# Designing a minibinder against a PPOX class F420-dependent enzyme

The target is a PPOX class F420-dependent enzyme from Actinomycetes, possibly a single domain of the full protein.

Target sequence: MAATLDEKTKEMLDAKNLPVIATVNEDGSPHSSILLVKRDGDILFFTTHVGRRTERNISRDPRVNLSLYDREDPYTSVEIRGLAEVLEVDGNPLADELTLKYLGELHDVDDNSRIAIRFVPQKVIHFPPPGTVPHALRDPNTVRPA

The starting design is a 73-residue minibinder with four strands and a helix.

Starting sequence: LFDPEREGVELVHSSRAQLADDFYVVSFVYFEGDDLFVRAYGLRDPDDPSSQTGVDTVRPDPAETELFRRILE

This is the structural model for those sequences.
Amino acid sequence: MAATLDEKTKEMLDAKNLPVIATVNEDGSPHSSILLVKRDGDILFFTTHVGRRTERNISRDPRVNLSLYDREDPYTSVEIRGLAEVLEVDGNPLADELTLKYLGELHDVDDNSRIAIRFVPQKVIHFPPPGTVPHALRDPNTVRPA
Amino acid sequence: LFDPEREGVELVHSSRAQLADDFYVVSFVYFEGDDLFVRAYGLRDPDDPSSQTGVDTVRPDPAETELFRRILE
């Protein structure tokens, strides 16, 4: 069941923030990587190379968690739990679009080794929780580690 | 679990993610010199280091590292 993304989450996803993507390896161990993200409404897209661990993991186990913090306000972050699927499409156009988003320029690399991944959010968790504490920059010690 | 000062690395970001009721992933993104790393710890209980079920460390290739460095400027 897809979640509707709130405006703050959409802003963070549309900005040049770097998400951490958690997936599950074949042996049950964790795998995390950084990927560039595109938002289309309440659905997210990202790309990777064919055969990368992230692609293989998602093909076997669609459970994905995307973690993102706001680089303009590092104490603000979101965790987005959802399901991903590897699309049967050429991922190179998406990769070009993401390069343009994040760097403001295209590379002329026509690398047909990329695939596209569609991610459907199911739950969004905000840090700090909405309505509990003013967003203050006074004390950075409140960043939540594991 | 992971201490950037003890490891002598520059922490960029850490995160906690839940993939299932008893499966959490705690990730650390850091630079060691010019190299970028993403280290993931699997845990049954994120508050109990002894519940660790696995660990994985990924080093993006040099082109990806440069891309991320440019973005992080």

The site spreads across the target's strands, including Val20, Ser32, Ile34 and Asn65, and reaches loop and helix residues such as Leu18, Arg53 and Leu103. All structures and binding outcomes here are a model's predictions, with no experimental measurement behind them.

Mutations are always in the binder. Each variant is made from, and compared with, the best design so far, called the reference.

## The binder's sheet and helix

Isoleucine in place of Val29, with glutamine in place of Ala40, is predicted to impair binding severely. In the reference, Val29 rests on the target's Ile34, and Ala40 on its Pro30 and Ser32. The variant has no reliable pose. Crowding by a larger side chain is plausible, but the two mutations cannot be separated.

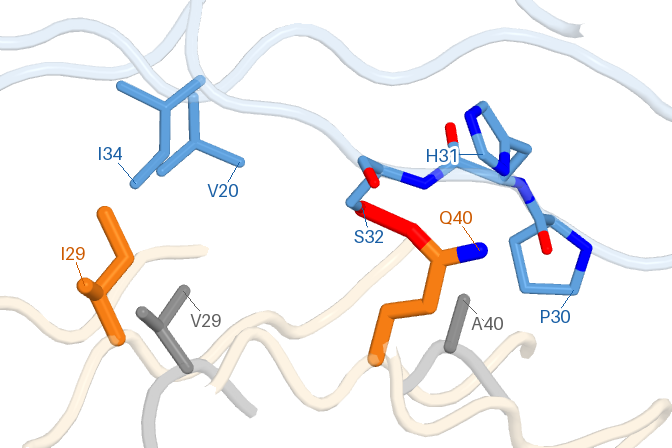
Glutamine at 40 and isoleucine at 29 near Val20, Pro30, Ser32 and Ile34, with old side chains gray, new ones orange and target residues blue. Each close-up shows one of several predicted models, with close polar atoms joined by dashes; the text goes by what most predictions agree on, which may be fewer bonds.

Alanine in place of Ser15, with lysine in place of Arg70, leaves predicted binding about the same. Ala15 settles against the target's Val20, which serine only grazed. Lys70 keeps the positive charge but loses arginine's salt bridge to the target's Glu105 and most of its contact with Leu103. The effects may cancel, or both may be small.

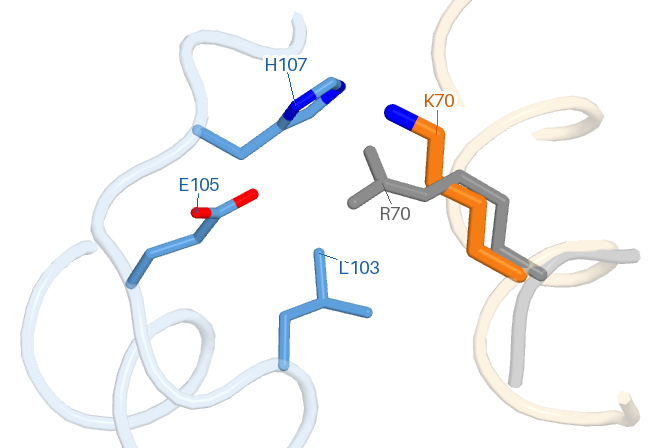
Lysine at 70 with the target's Leu103, Glu105 and His107.

A variant with leucine in place of Ala40 and glutamine in place of Arg70 is far inferior by the score. Again no trustworthy pose emerges. Both enlargements of Ala40 accompany this result, suggesting little room beside the target's Pro30 and Ser32, although losing the charge at 70 could also be responsible.

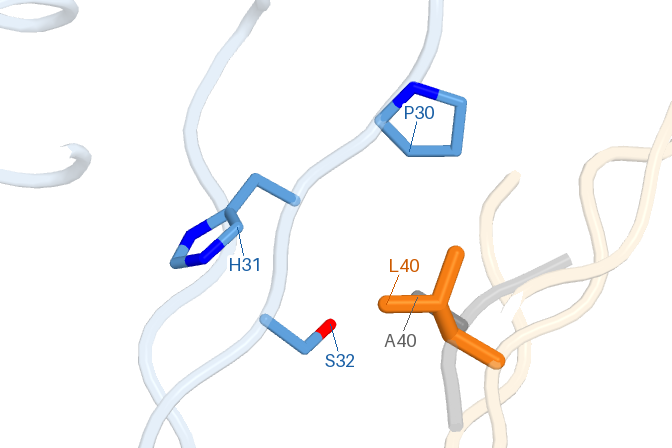
Leucine at 40 with the target's Pro30, His31 and Ser32.

Pairing isoleucine in place of Val29 with valine in place of Leu67 makes little difference to the score. Ile29 reaches the target's Val20 as well as Ile34, and Val67 still meets Leu103, while the binder's Phe68 slips off Leu18. Since isoleucine is tolerated here, glutamine at 40 becomes the likelier cause of the first variant's result.

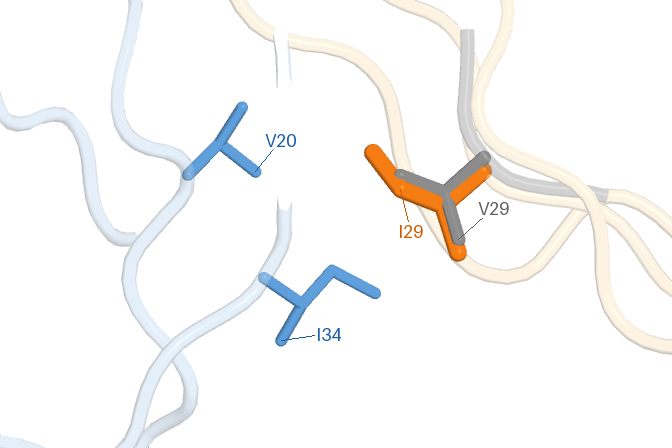
Isoleucine at 29 with the target's Val20 and Ile34.

## Around the loop before the helix

Tyrosine in place of both Arg39 and Pro60 is predicted to improve binding. Neither original residue holds a steady contact, and nor does Tyr39. Tyr60, however, lies against the target's Ile34 and hydrogen-bonds to its backbone, a job suited to a ring tipped with a hydroxyl. Elsewhere, the binder's Val38 gains contact with the target's Ser33, while a few interactions lapse, including binder Asp61's salt bridge to Arg52. Tyr60 looks the likelier contributor, though this pair cannot establish that. Both tyrosines enter the reference.

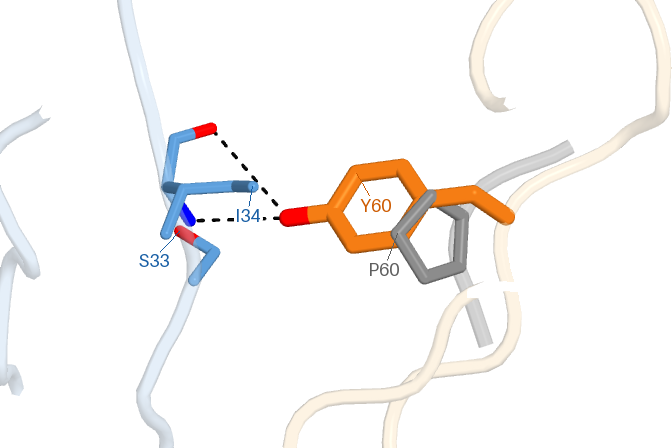
Tyrosine at 60 with the target's Ser33 and Ile34.

With glutamine in place of Leu67, the design is expected to bind about as well as before. Leucine touches the target's Leu103 and His107, and glutamine retains only Leu103. Together with the earlier valine, this suggests that the position accepts varied side chains.

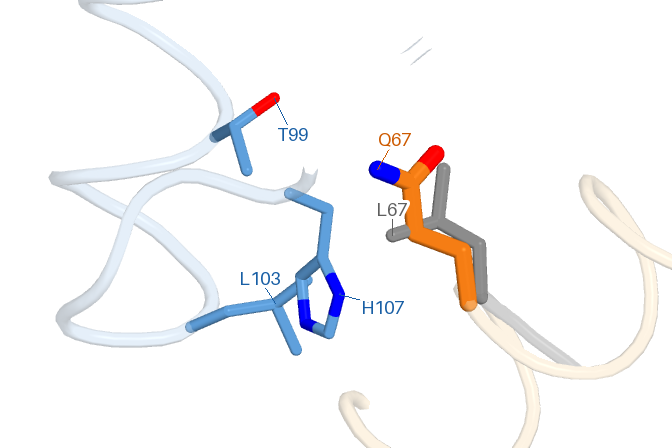
Glutamine at 67 with the target's Thr99, Leu103 and His107.

## The first strand

Isoleucine in place of His13 gives what is expected to be a stronger binder. Both side chains sit against the target's Val20 and Tyr69, so the gain may come from matching these largely nonpolar partners with a hydrocarbon instead of a polar ring. Isoleucine also favors strands. The binder's Phe23 regains contact with the target's Val24, and Asp61 recovers its salt bridge. This variant becomes the reference.

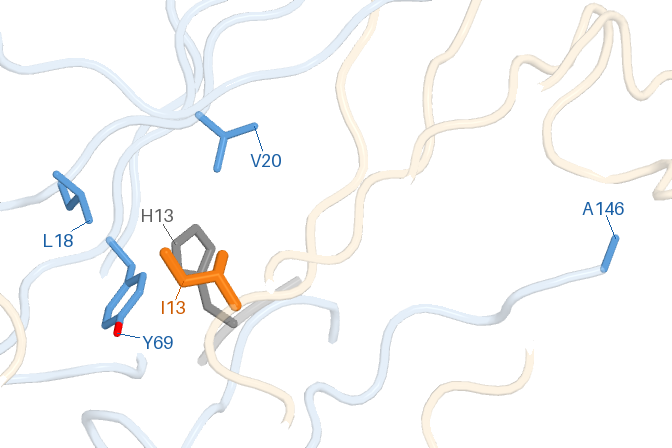
Isoleucine at 13 with the target's Leu18, Val20, Tyr69 and Ala146.

Arginine in place of Ala17 is inferior by the score. Alanine fits against the target's Asn65 and Glu79. Arginine keeps these, extends to Val20, Ile21 and Ser67, and hydrogen-bonds to Ser32 and the Val20 backbone. Meanwhile the binder's Leu19 loses its hold on the target's Ala22, Val64 and Asn65. The long, charged side chain seems to win its contacts at the expense of a neighbor's fit.

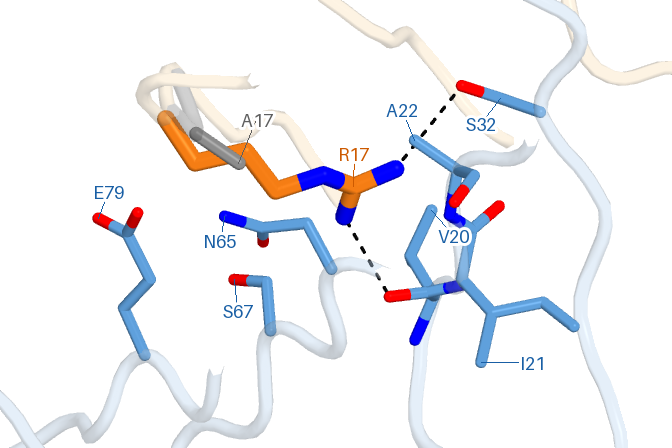
Arginine at 17 among the target's Val20, Ile21, Ala22, Ser32, Asn65, Ser67 and Glu79.

## Along the helix, loops and strands

Serine in place of Gln52, with leucine in place of Arg70, is expected to make a much weaker binder. No dependable pose is found. Gln52 has no steady target contact in the reference, whereas Arg70 lies on the target's Leu103 and pairs with Glu105. Both uncharged replacements at 70 appear in variants that fare very poorly, while lysine is tolerated. Positive charge may therefore matter, though each variant carries a second mutation.

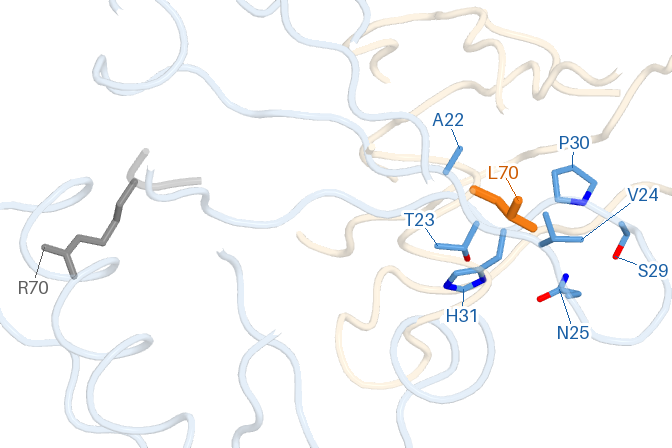
Leucine at 70, with the variant laid onto the earlier design's pose and target residues Ala22 to Asn25 and Ser29 to His31 drawn.

Isoleucine in place of Val58 is level with the reference by the score. Valine only brushes the target's His31 and Ser32, while isoleucine rests on Ser33. An extra carbon against a small polar residue apparently adds little.

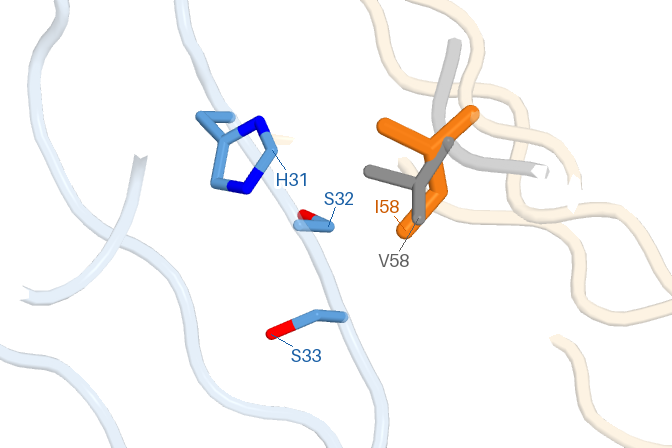
Isoleucine at 58 with the target's His31, Ser32 and Ser33.

Glutamine in place of Phe28 is predicted to impair binding. Neither residue makes lasting contact with the target, and the only loss is between the binder's Phe23 and the target's Val24. The contacts leave this result largely unexplained, but the ring may support the binder's own fold.

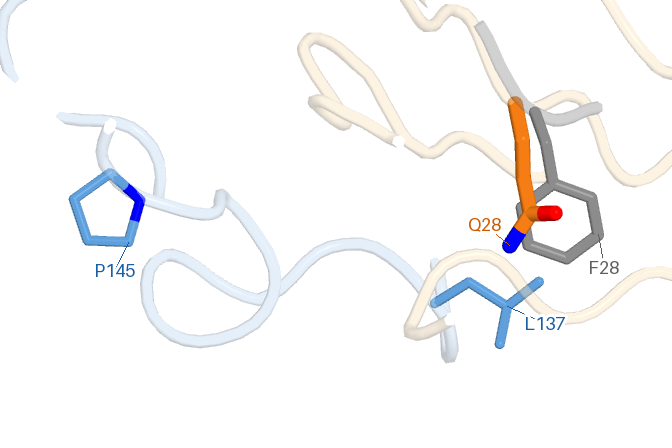
Glutamine at 28 with the target's Leu137 and Pro145.

Predicted binding hardly moves with arginine in place of Phe23. The ring's contacts with the target's Val24 and Pro30 give way to contact with Gly28 and a hydrogen bond to its backbone. The binder's Leu19 takes over Val24 and Pro30 while leaving Val64 and Asn65, and Ser15 hydrogen-bonds to the target's Ser67. It looks like an even trade.

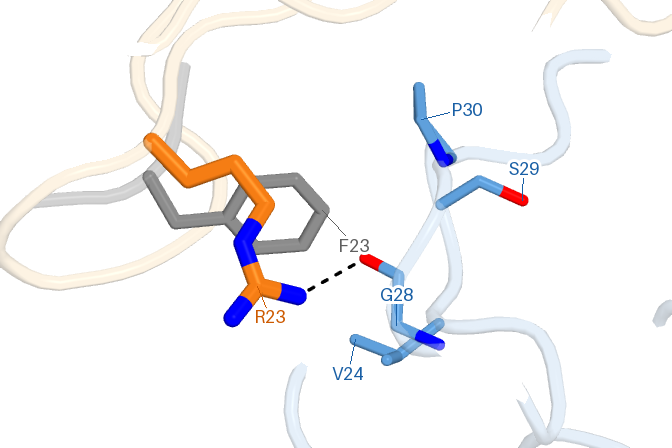
Arginine at 23 with the target's Val24, Gly28, Ser29 and Pro30.

Arginine in place of Glu73 also leaves the score essentially unchanged. Either side chain merely skims the target's Arg71, so the charge at the binder's tip probably matters little.

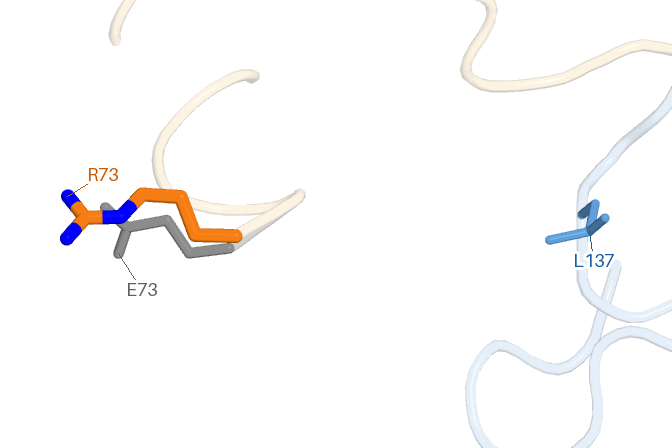
Arginine at 73 with the target's Leu137.

## The loop and the first and fourth strands

With serine in place of Tyr60, the design is expected to be a weaker binder. Both the contact with the target's Ile34 and the hydrogen bond to its backbone disappear. The binder's Val29 also leaves Ile34, Phe23 leaves Val24, and Leu72 loses a backbone hydrogen bond to the target's Arg71. Serine has a hydroxyl but presumably lacks the reach. This single mutation supports a role for Tyr60 in the earlier gain.

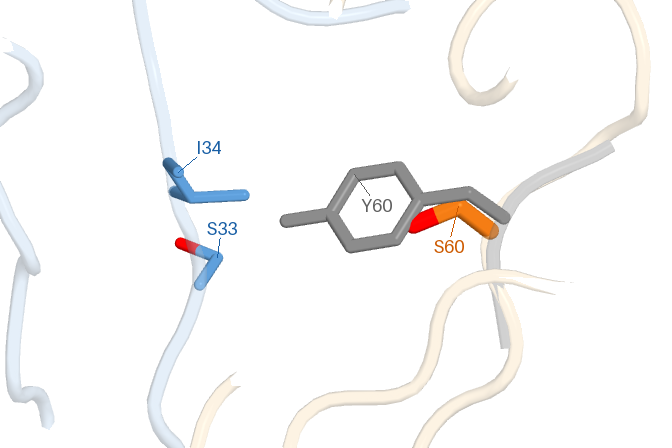
Serine at 60 with the target's Ser33 and Ile34.

Glutamate in place of Ser14, with serine in place of Val55, is superior by the score. Ser14 lies against the target's Asn141 and Val143, whereas Glu14 only grazes Thr142 and Val143. Position 55 stays marginal, brushing the target's Ser29 and now Pro30. The binder's Ser15 gains contact with Val20, but these small shifts do not clearly explain the improvement. Both mutations are carried forward.

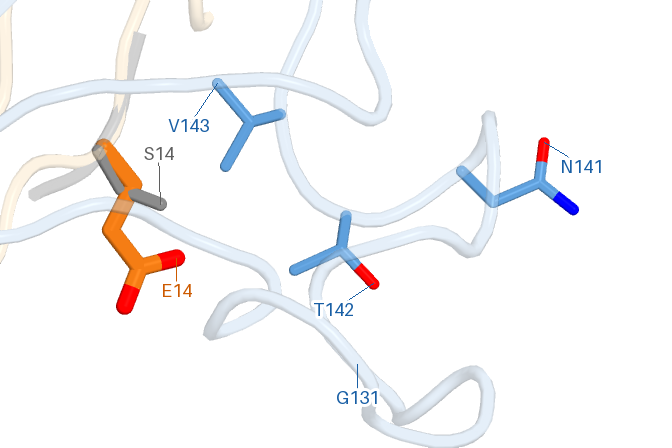
Glutamate at 14 with the target's Gly131, Asn141, Thr142 and Val143.

Glycine in place of Ser55, with phenylalanine in place of Asp56, is predicted to impair binding. Asp56 hydrogen-bonds to the target's Asn25 and His31 and forms a salt bridge with Arg53. Phenylalanine leans on His31 and Arg53 but can make none of those bonds. Gly55 has no steady contact, and the binder's Phe23 again leaves Val24. Losing the polar network is a likely cause, though glycine could also loosen the strand.

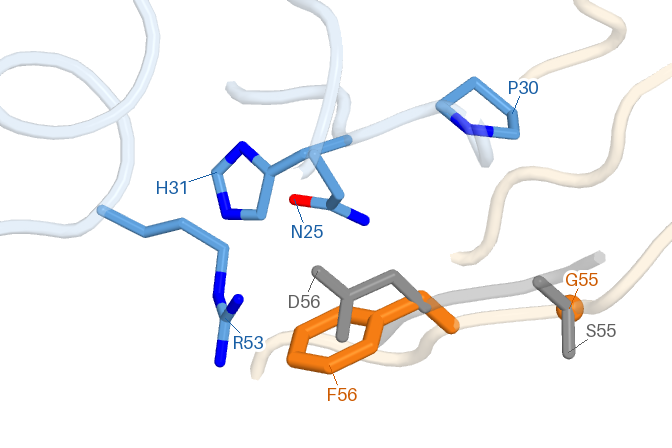
Phenylalanine at 56 and glycine at 55 with the target's Asn25, Pro30, His31 and Arg53.

## What this target wants

The best design carries Ile13, Glu14, Tyr39, Ser55 and Tyr60. It is far superior to the start by the score, and its interface is modelled with confidence.

Final sequence: LFDPEREGVELVIESRAQLADDFYVVSFVYFEGDDLFVYAYGLRDPDDPSSQTGSDTVRYDPAETELFRRILE

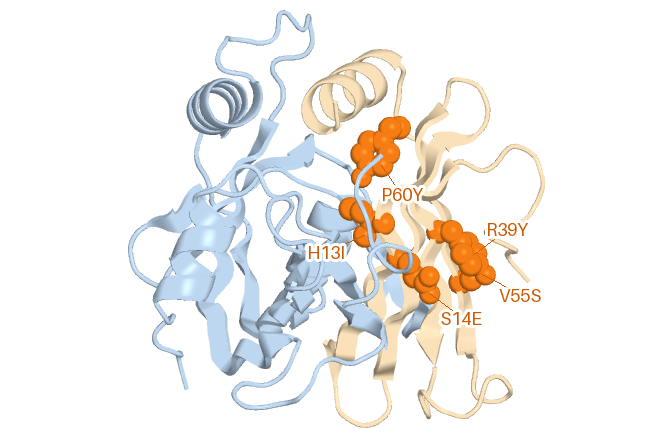
The final complex, with the target pale blue, the binder pale orange and side chains that differ from the start as orange spheres.

The predictions favor a nonpolar side chain such as isoleucine at binder position 13, against the target's Val20 and Tyr69, and tyrosine at 60, reaching the backbone of Ile34. They also support keeping aspartate at 56, facing the target's Asn25, His31 and Arg53, and a positive residue at 70, near Glu105, although that evidence comes from paired mutations. Glu14 and Ser55 are favored as a pair, for unclear reasons.

Several unmutated binder residues also carry the modelled interface. Leu19 and Val25 pack against the target's strands, Gln18 makes backbone hydrogen bonds with Asn65 and Glu79, and Asp61 and Glu64 pair with Arg52. The binder's Phe68, Ile71 and Leu72 gather around the target's Leu18.

Binder positions 23, 58, 67 and 73 tolerate the replacements tried. The predictions argue against arginine at 17, glutamine at 28, serine at 60 and, less certainly, anything bulky at 40, where alanine appears to suit the available space.